# Mutating a minibinder against Ycf3

The target is Ycf3, a protein that helps assemble photosystem I. The sequence used here may represent one domain of it.

Target sequence: MSRSQKNDNFIDKTFTILADVLVKLLPTSQNAKKAFSYYREGMAAQAEGEYAQALESYYHALEFEEDVIDRSYIIYNIGLIYASNGEDEQALEYYHQALELNPRLVQALNNIAVIYHKQGMTYQDEQLLQKAAAYWRKAIQLAPGQYLEAQNWLKNMV

The starting design is a minibinder of 64 residues: MSEEEELIKEFRELAKRFGPDDPEIRILRKLVRKIVGEKEPQPYLRFLLNLVRFFKERREKKEQ

The predicted pose of the binder on its target:
């Protein structure tokens, strides 16, 4: 659901070079430049499935990243890695940490809902299904038109 | 509409179309946030617009 239109883990080399040039030219602090470099390294490793390397790079990015919203995206990416490894409880912890920093992080809201929905269906637990519904309602409110499958599921719950 | 407003609109439309978790969209989001947050963003707006257009044109060719 969070990637309904596109599932492309590849990052173009020319795009990367241009992005790095732009960051180098920006009048930002050295800490901000270091944070960006580690963030980009983490994303590249994650895209290739090198999760241990990706986590190491993201933790380095957090050492230098001072912007609260940018920190939330790094933490969200860490959550994605744990979810990809099937470690749903750890993924939930990171998604919630990201939401503490950035309550409007729609991707985290959706991914929390996906986990609760899976658990609710697996254990036939109505409370978990209601949690999933609450998170999806908020995601849809913040990003109308992006979560059509979740929208359809919510309609069928009524 | 200013170049800054145009950049934000174009980025938001691309993020919606190609997904917020796309690796290049995630890089663009960080760049947009940093440039829009600058006191004087004008020198960097054209560069970022060109990068956004490079992303868009490349992705549209793949859709053909």
């Amino acid at each position: 659901m969070s990637r309904s239109q596109k599932n492309d883990n590849f990052i173009d080399k020319t795009f990367t070079i241009l992005a790095d040039v732009l960051v180098k030219l920006l009048p930002t602090s050295q800490n901000a430049k270091k944070a960006f470099s580690y963030y980009r390294e983490g994303m590249a490793a994650q895209a290739e499935g090198e999760y241990a390397q990706a986590l190491e790079s993201y933790y380095h990015a957090l050492e230098f990243e001072e912007d609260v919203i940018d920190r939330s995206y790094i933490i969200y990416n860490i959550g994605l890695i744990y979810a990809s490894n099937g470690e749903d409880e750890q993924a939930l912890e990171y998604y919630h940490q990201a939401l503490e920093l950035n309550p409007r992080l729609v991707q985290a809201l959706n991914n929390i809902a996906v986990i609760y929905h899976k658990q609710g269906m697996t254990y036939q637990d109505e409370q978990l299904l209601q949690k999933a519904a609450a998170y999806w309602r908020k995601a849809i409110q913040l990003a109308p038109g992006q979560y059509l499958e979740a929208q359809n599921w919510l309609k069928n719950m009524v | 509409m200013s170049e800054e407003e145009e950049l934000i609109k174009e980025f938001r439309e691309l993020a919606k179309r190609f997904g917020p978790d796309d690796p290049e969209i995630r890089i663009l989001r960080k760049l947009v946030r940093k440039i829009v947050g600058e006191k004087e963003p004008q020198p960097y707006l054209r560069f970022l617009l060109n990068l956004v257009r490079f992303f868009k044109e490349r992705r549209e060719k793949k859709e053909q």

The site on the target is mostly helical. Target residues F15, L18, A19, L22 and L26 form a hydrophobic strip, and I11, F36 and M43 offer more nonpolar surface. The target also presents acidic groups at D12 and in a cluster of E65, D67 and D70. The binder meets this site with its second and third helices and nearby loops.

All structures and binding effects described here are computed predictions, with no experimental measurement behind them. Each variant is made from, and compared with, the best design so far, called the incumbent. Mutated positions always belong to the binder.

## Variant 1: P to F at position 23

Mutating P to F at position 23 is expected to hurt greatly. The proline, in helix 2, rests against target N9 and I11, whereas the variant cannot be placed reliably on the target. A large ring may be hard to accommodate in this particular sequence, but there are no dependable contacts to show why.

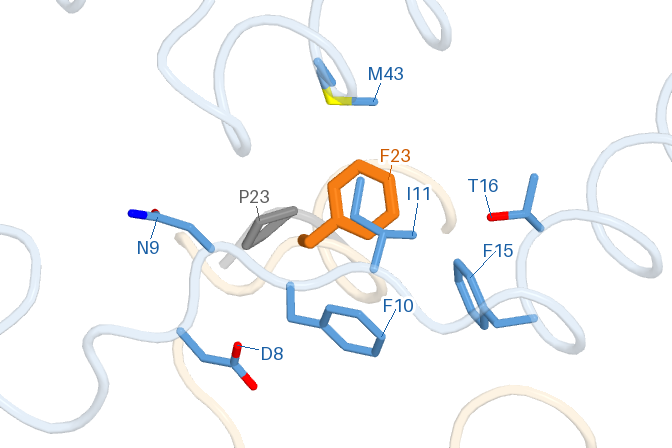
P to F at position 23, overlaid on the earlier pose, with the old side chain in gray, the new one in orange, and target residues including N9, I11 and M43 in blue. Each close-up shows one of several predicted models, with close polar atoms joined by dashes; the discussion ignores those that don't recur across predictions.

## Variant 2: P to H at position 23, F to Y at position 55

With P to H at position 23 and F to Y at position 55, the variant is superior by the score and becomes the incumbent. Binder H23 keeps the proline's contacts with target N9 and I11 and also reaches M43 and A47. In helix 3, binder Y55 settles against target F15, which the phenylalanine only grazes. Both mutations plausibly improve packing, and their contributions cannot be separated.

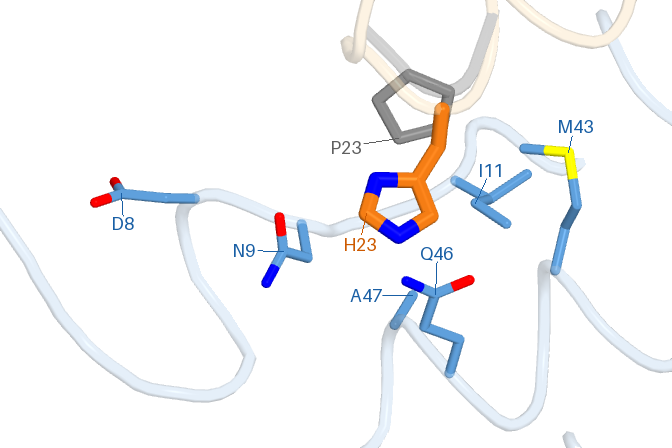
P to H at position 23, with target N9, I11, M43 and A47.

## Variant 3: L to I at position 31, L to V at position 48

Combining L to I at position 31 with L to V at position 48 gives what is expected to be a weaker binder. In helix 2, L31 touches target A19, L22 and F36, while isoleucine touches L22 and V23. In helix 3, the shorter valine nearly loses the contact that L48 makes with target L22. New polar contacts appear elsewhere, but the leucines seem to fill this surface better than the pair of beta-branched residues.

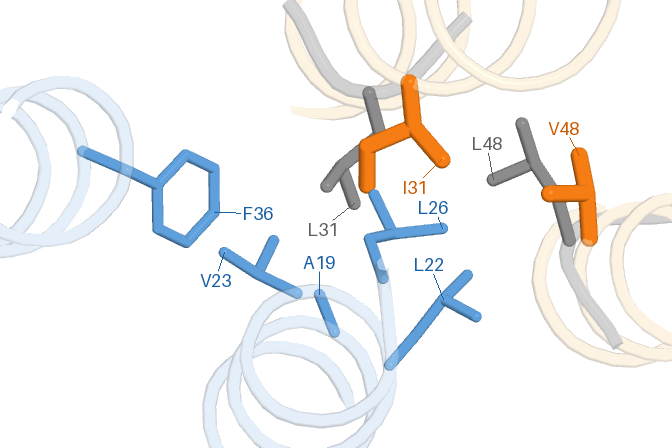
L to I at position 31 and L to V at position 48, with target A19, L22, V23 and F36.

## Variant 4: H to F at position 23, K to Y at position 30

Together, H to F at position 23 and K to Y at position 30 are expected to help, and both are carried forward. Binder F23 retains target I11 and M43, trading N9 and A47 for A44. In the same helix, Y30 lies against target F36 and D70, giving up the lysine's salt bridges to E65 and D70 and its contact with Y39.

Phenylalanine at position 23 fares badly in variant 1, but here it accompanies binder Y30 and Y55. Its effect appears to depend on the surrounding sequence, and neither new mutation can claim the gain alone.

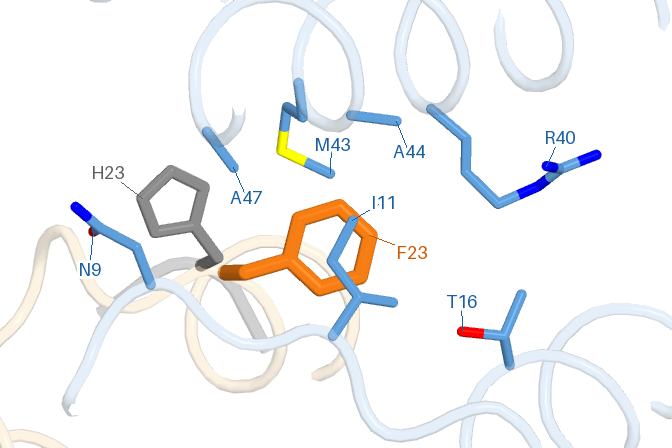
H to F at position 23, with target I11, M43 and A44.

## Variant 5: L to Y at position 51

The mutation L to Y at position 51 is far inferior by the score. The leucine, in helix 3, sits among target F15, L18 and A19. Tyrosine loses A19, while binder F47 and L48 lose target V21 and L22, respectively. The larger, polar-tipped ring probably disturbs the fit of the helix along the hydrophobic strip.

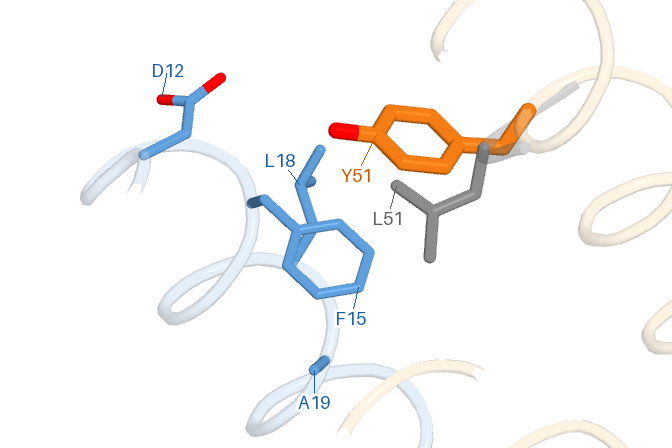
L to Y at position 51, with target F15, L18 and A19.

## Variant 6: D to L at position 21, R to D at position 58

A much weaker binder is expected from D to L at position 21 with R to D at position 58. In the incumbent, loop residue D21 hydrogen bonds to target Y76 and touches L80, while R58 in helix 3 forms a salt bridge with target D12. The variant has no trustworthy bound arrangement. Leucine's side chain cannot make that hydrogen bond, and aspartate would bring a like charge toward target D12, so either mutation could be responsible.

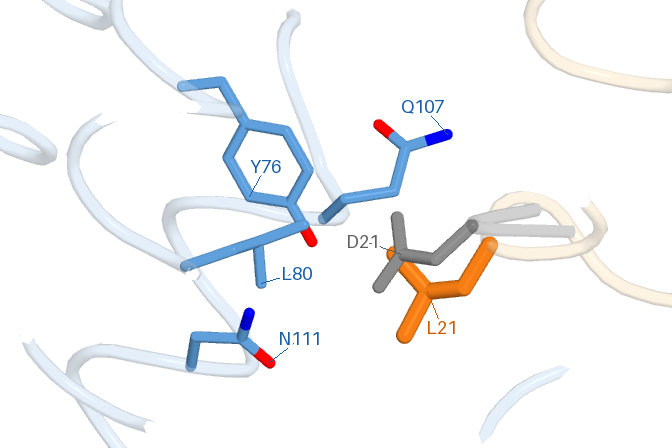
D to L at position 21, with target Y76, L80 and Q107.

## Variant 7: L to P at position 48

Changing L to P at position 48 is expected to hurt severely. Both residues touch target L22, so that contact does not explain the result. Proline lacks the backbone amide hydrogen used in helical bonding and may distort helix 3. The effects extend to helix 2, where binder F23 loses target I11 and binder E24 loses its hydrogen bond to the backbone of target D12.

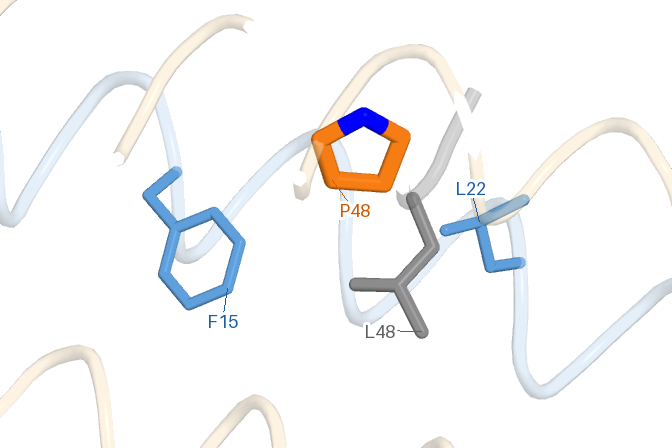
L to P at position 48, with the earlier binder overlaid on the new pose beside target F15 and L22.

## Variant 8: R to K at position 58

With R to K at position 58, the design is far inferior by the score. Lysine preserves the charge, yet the salt bridge to target D12 disappears and no stable contact replaces it. Binder E24 also loses its hydrogen bond to that residue's backbone and lies near its negative charge. Arginine's longer reach and broad guanidinium group seem to matter in a way that charge alone cannot reproduce.

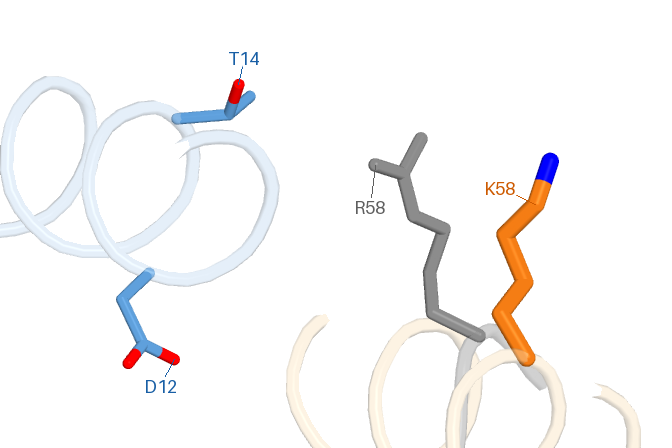
R to K at position 58, with target D12 and T14.

## Variant 9: Y to E at position 30, F to K at position 47

The variant carrying Y to E at position 30 and F to K at position 47 is expected to be a much weaker binder. Glutamate exchanges the tyrosine's packing on target F36 and D70 for Y39, and puts a negative charge near D70. In helix 3, lysine touches target L22 and L25, where phenylalanine covers V21 and L22. The binder also moves on the target. Both charge repulsion and a charged group on the hydrophobic strip are plausible costs.

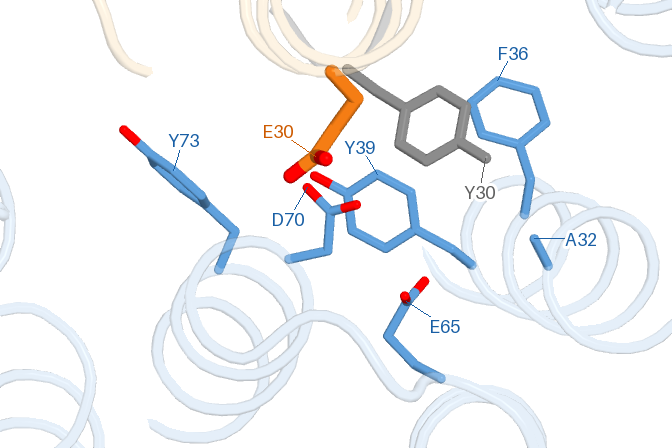
Y to E at position 30, with target F36, Y39, E65 and D70.

## Variant 10: I to V at position 35, F to S at position 54

Pairing I to V at position 35 with F to S at position 54 is expected to hurt a great deal. In helix 2, valine keeps target L26 but no longer reaches L22. In helix 3, serine makes no lasting contact in place of the ring's packing on target T14 and F15. Binder L28 loses target F15 as well. Reduced hydrophobic coverage is a likely cause, although neither mutation is tested alone.

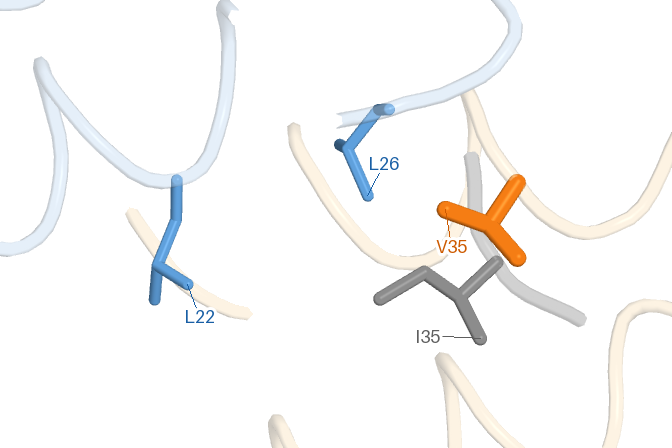
I to V at position 35, with target L22 and L26.

## Variant 11: F to E at position 54, R to K at position 58

By the score, F to E at position 54 with R to K at position 58 is far inferior. Neither new side chain holds a contact, so the ring's packing on target T14 and F15 and the salt bridge to target D12 are gone. Because the lysine alone is very costly in variant 8, this result says little about the glutamate.

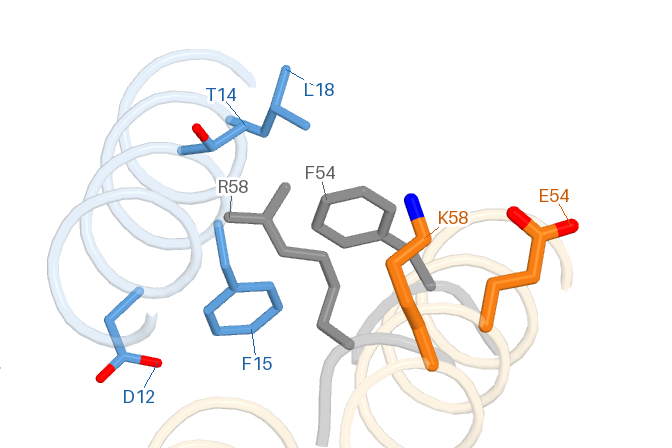
F to E at position 54 and R to K at position 58, with target D12, T14 and F15.

## Variant 12: F to A at position 23, E to D at position 38

Mutating F to A at position 23 and E to D at position 38 is expected to give a far weaker binder. Alanine keeps target I11 but leaves M43 and A44, instead touching N9 and forming a backbone hydrogen bond with D8. The binder shifts, and its R26 loses contacts with target Q46 and N77. Loop position 38 touches target P27 with either acid, which suggests, without proving, that the missing ring matters more.

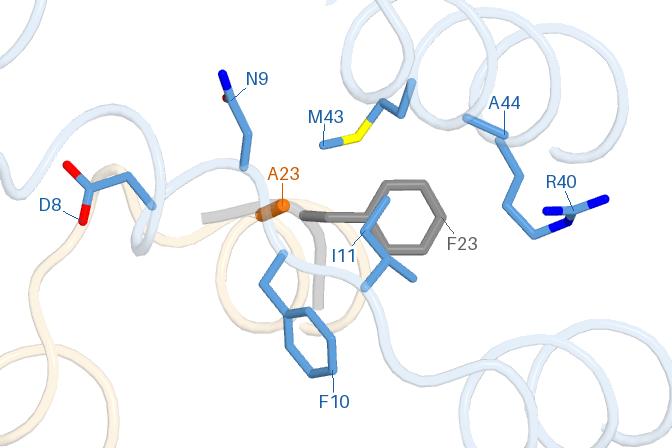
F to A at position 23, with target D8, N9, I11 and M43.

## Variant 13: R to E at position 33, L to D at position 51

The combination of R to E at position 33 and L to D at position 51 is greatly inferior by the score. The incumbent's R33, in helix 2, forms salt bridges with target D67 and D70 and touches I69, while its L51 covers target F15, L18 and A19. No reliable complex emerges for the variant. One new carboxylate would face an acidic cluster and the other a nonpolar surface, and either could be disruptive.

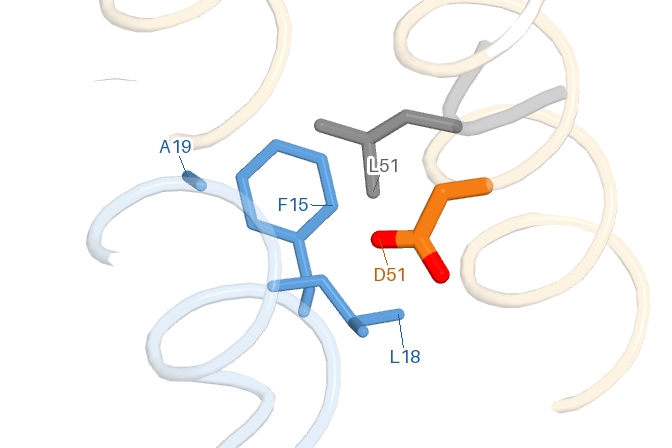
L to D at position 51, overlaid on the earlier pose beside target F15, L18 and A19.

## Variant 14: R to H at position 29, F to Q at position 54

With R to H at position 29 and F to Q at position 54, the variant is about level by the score, and the incumbent stays. In helix 2, histidine preserves the arginine's contact with target Y73. Glutamine leaves target T14 and F15 and only brushes L18. Elsewhere, binder F23 gains target N9, Q46 and A47 while losing A44, which may offset some of the loss. The ring at position 54 thus appears dispensable in this setting, a caution against blaming its removal alone for variants 10 and 11.

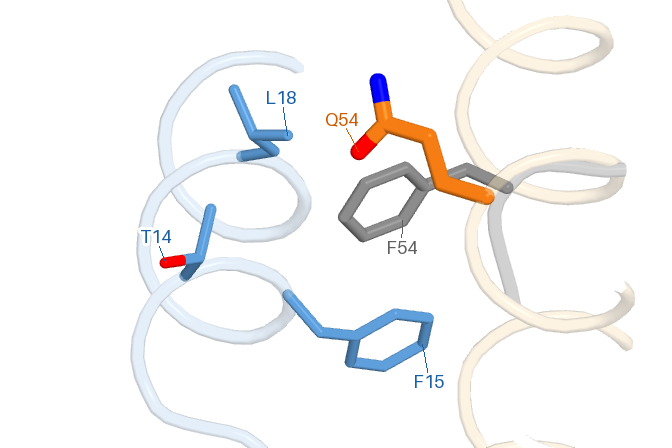
F to Q at position 54, with target T14, F15 and L18.

## Variant 15: F to T at position 23, E to D at position 24

Introducing F to T at position 23 and E to D at position 24 is expected to hurt badly. Threonine keeps target M43 but loses I11 and A44. Next to it, aspartate loses the glutamate's contact with target F15 and its hydrogen bond to the backbone of target D12, and sits near that residue's charge. Both side chains may be too short for this part of the site.

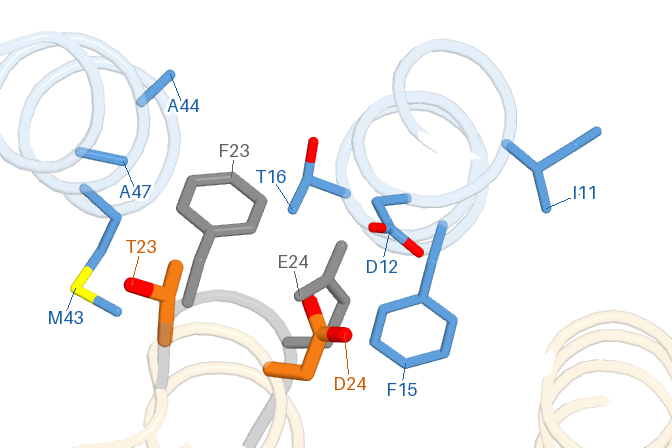
F to T at position 23 and E to D at position 24, with target I11, D12, F15 and M43.

## Variant 16: R to Q at position 26

The variant with R to Q at position 26 is expected to be a stronger binder and becomes the incumbent. The arginine, in helix 2, hydrogen bonds to target Q46 and N77. Glutamine bonds to target Y39 and N77 and preserves the packing on M43. Binder F23 now reaches target Q46 and A47 in place of A44, and binder E24 gains target I11. The compact amide may satisfy its polar partners while leaving its neighbours more room.

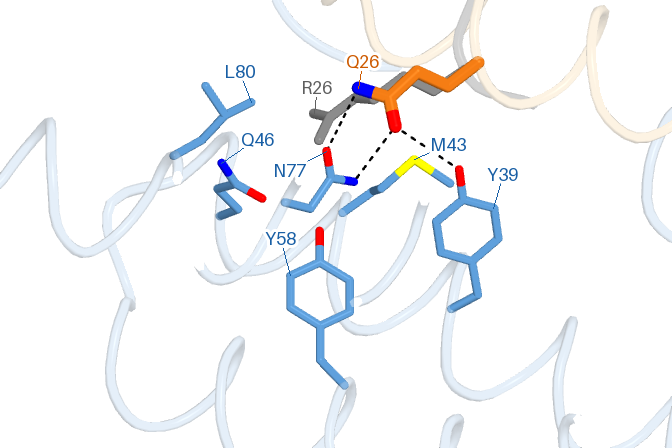
R to Q at position 26, with target Y39, M43, Q46 and N77.

## The final design

Variant 16 is the best design overall, far superior to the start by the score, and its interface is predicted with confidence. Its net mutations are P to F at position 23, R to Q at position 26, K to Y at position 30 and F to Y at position 55.

Final sequence: MSEEEELIKEFRELAKRFGPDDFEIQILRYLVRKIVGEKEPQPYLRFLLNLVRFYKERREKKEQ

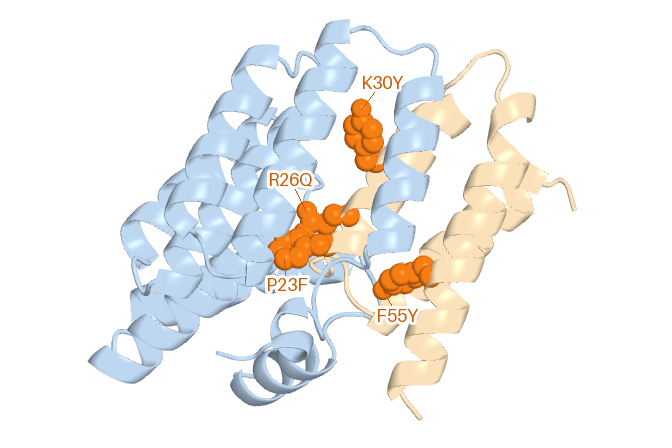
The final complex, with the target in pale blue, the binder in pale orange, and side chains that differ from the start as orange spheres.

## What Ycf3 wants from a binder

Along the target's hydrophobic strip, the predictions favor closely fitting nonpolar and aromatic side chains: binder L31, I35, Y44, F47, L48, L51 and Y55. Near target I11 and M43 they favor a ring at binder position 23, though phenylalanine succeeds only in designs that also carry Y30 and Y55. Glutamine is preferred to arginine at position 26, while positions 29 and 54 show some tolerance.

Around the target's acidic residues, the favored designs keep binder R58 paired with target D12, binder E24 bonded to that residue's backbone, and binder R33 and K34 facing the acidic cluster. Binder D21 adds a hydrogen bond to target Y76.

The clearest things to avoid, each predicted from a single mutation, are proline at position 48, tyrosine at position 51 and lysine at position 58. Paired mutations also argue against shrinking the packing residues, placing charges on the hydrophobic strip, and pointing acidic side chains at the target's own acids.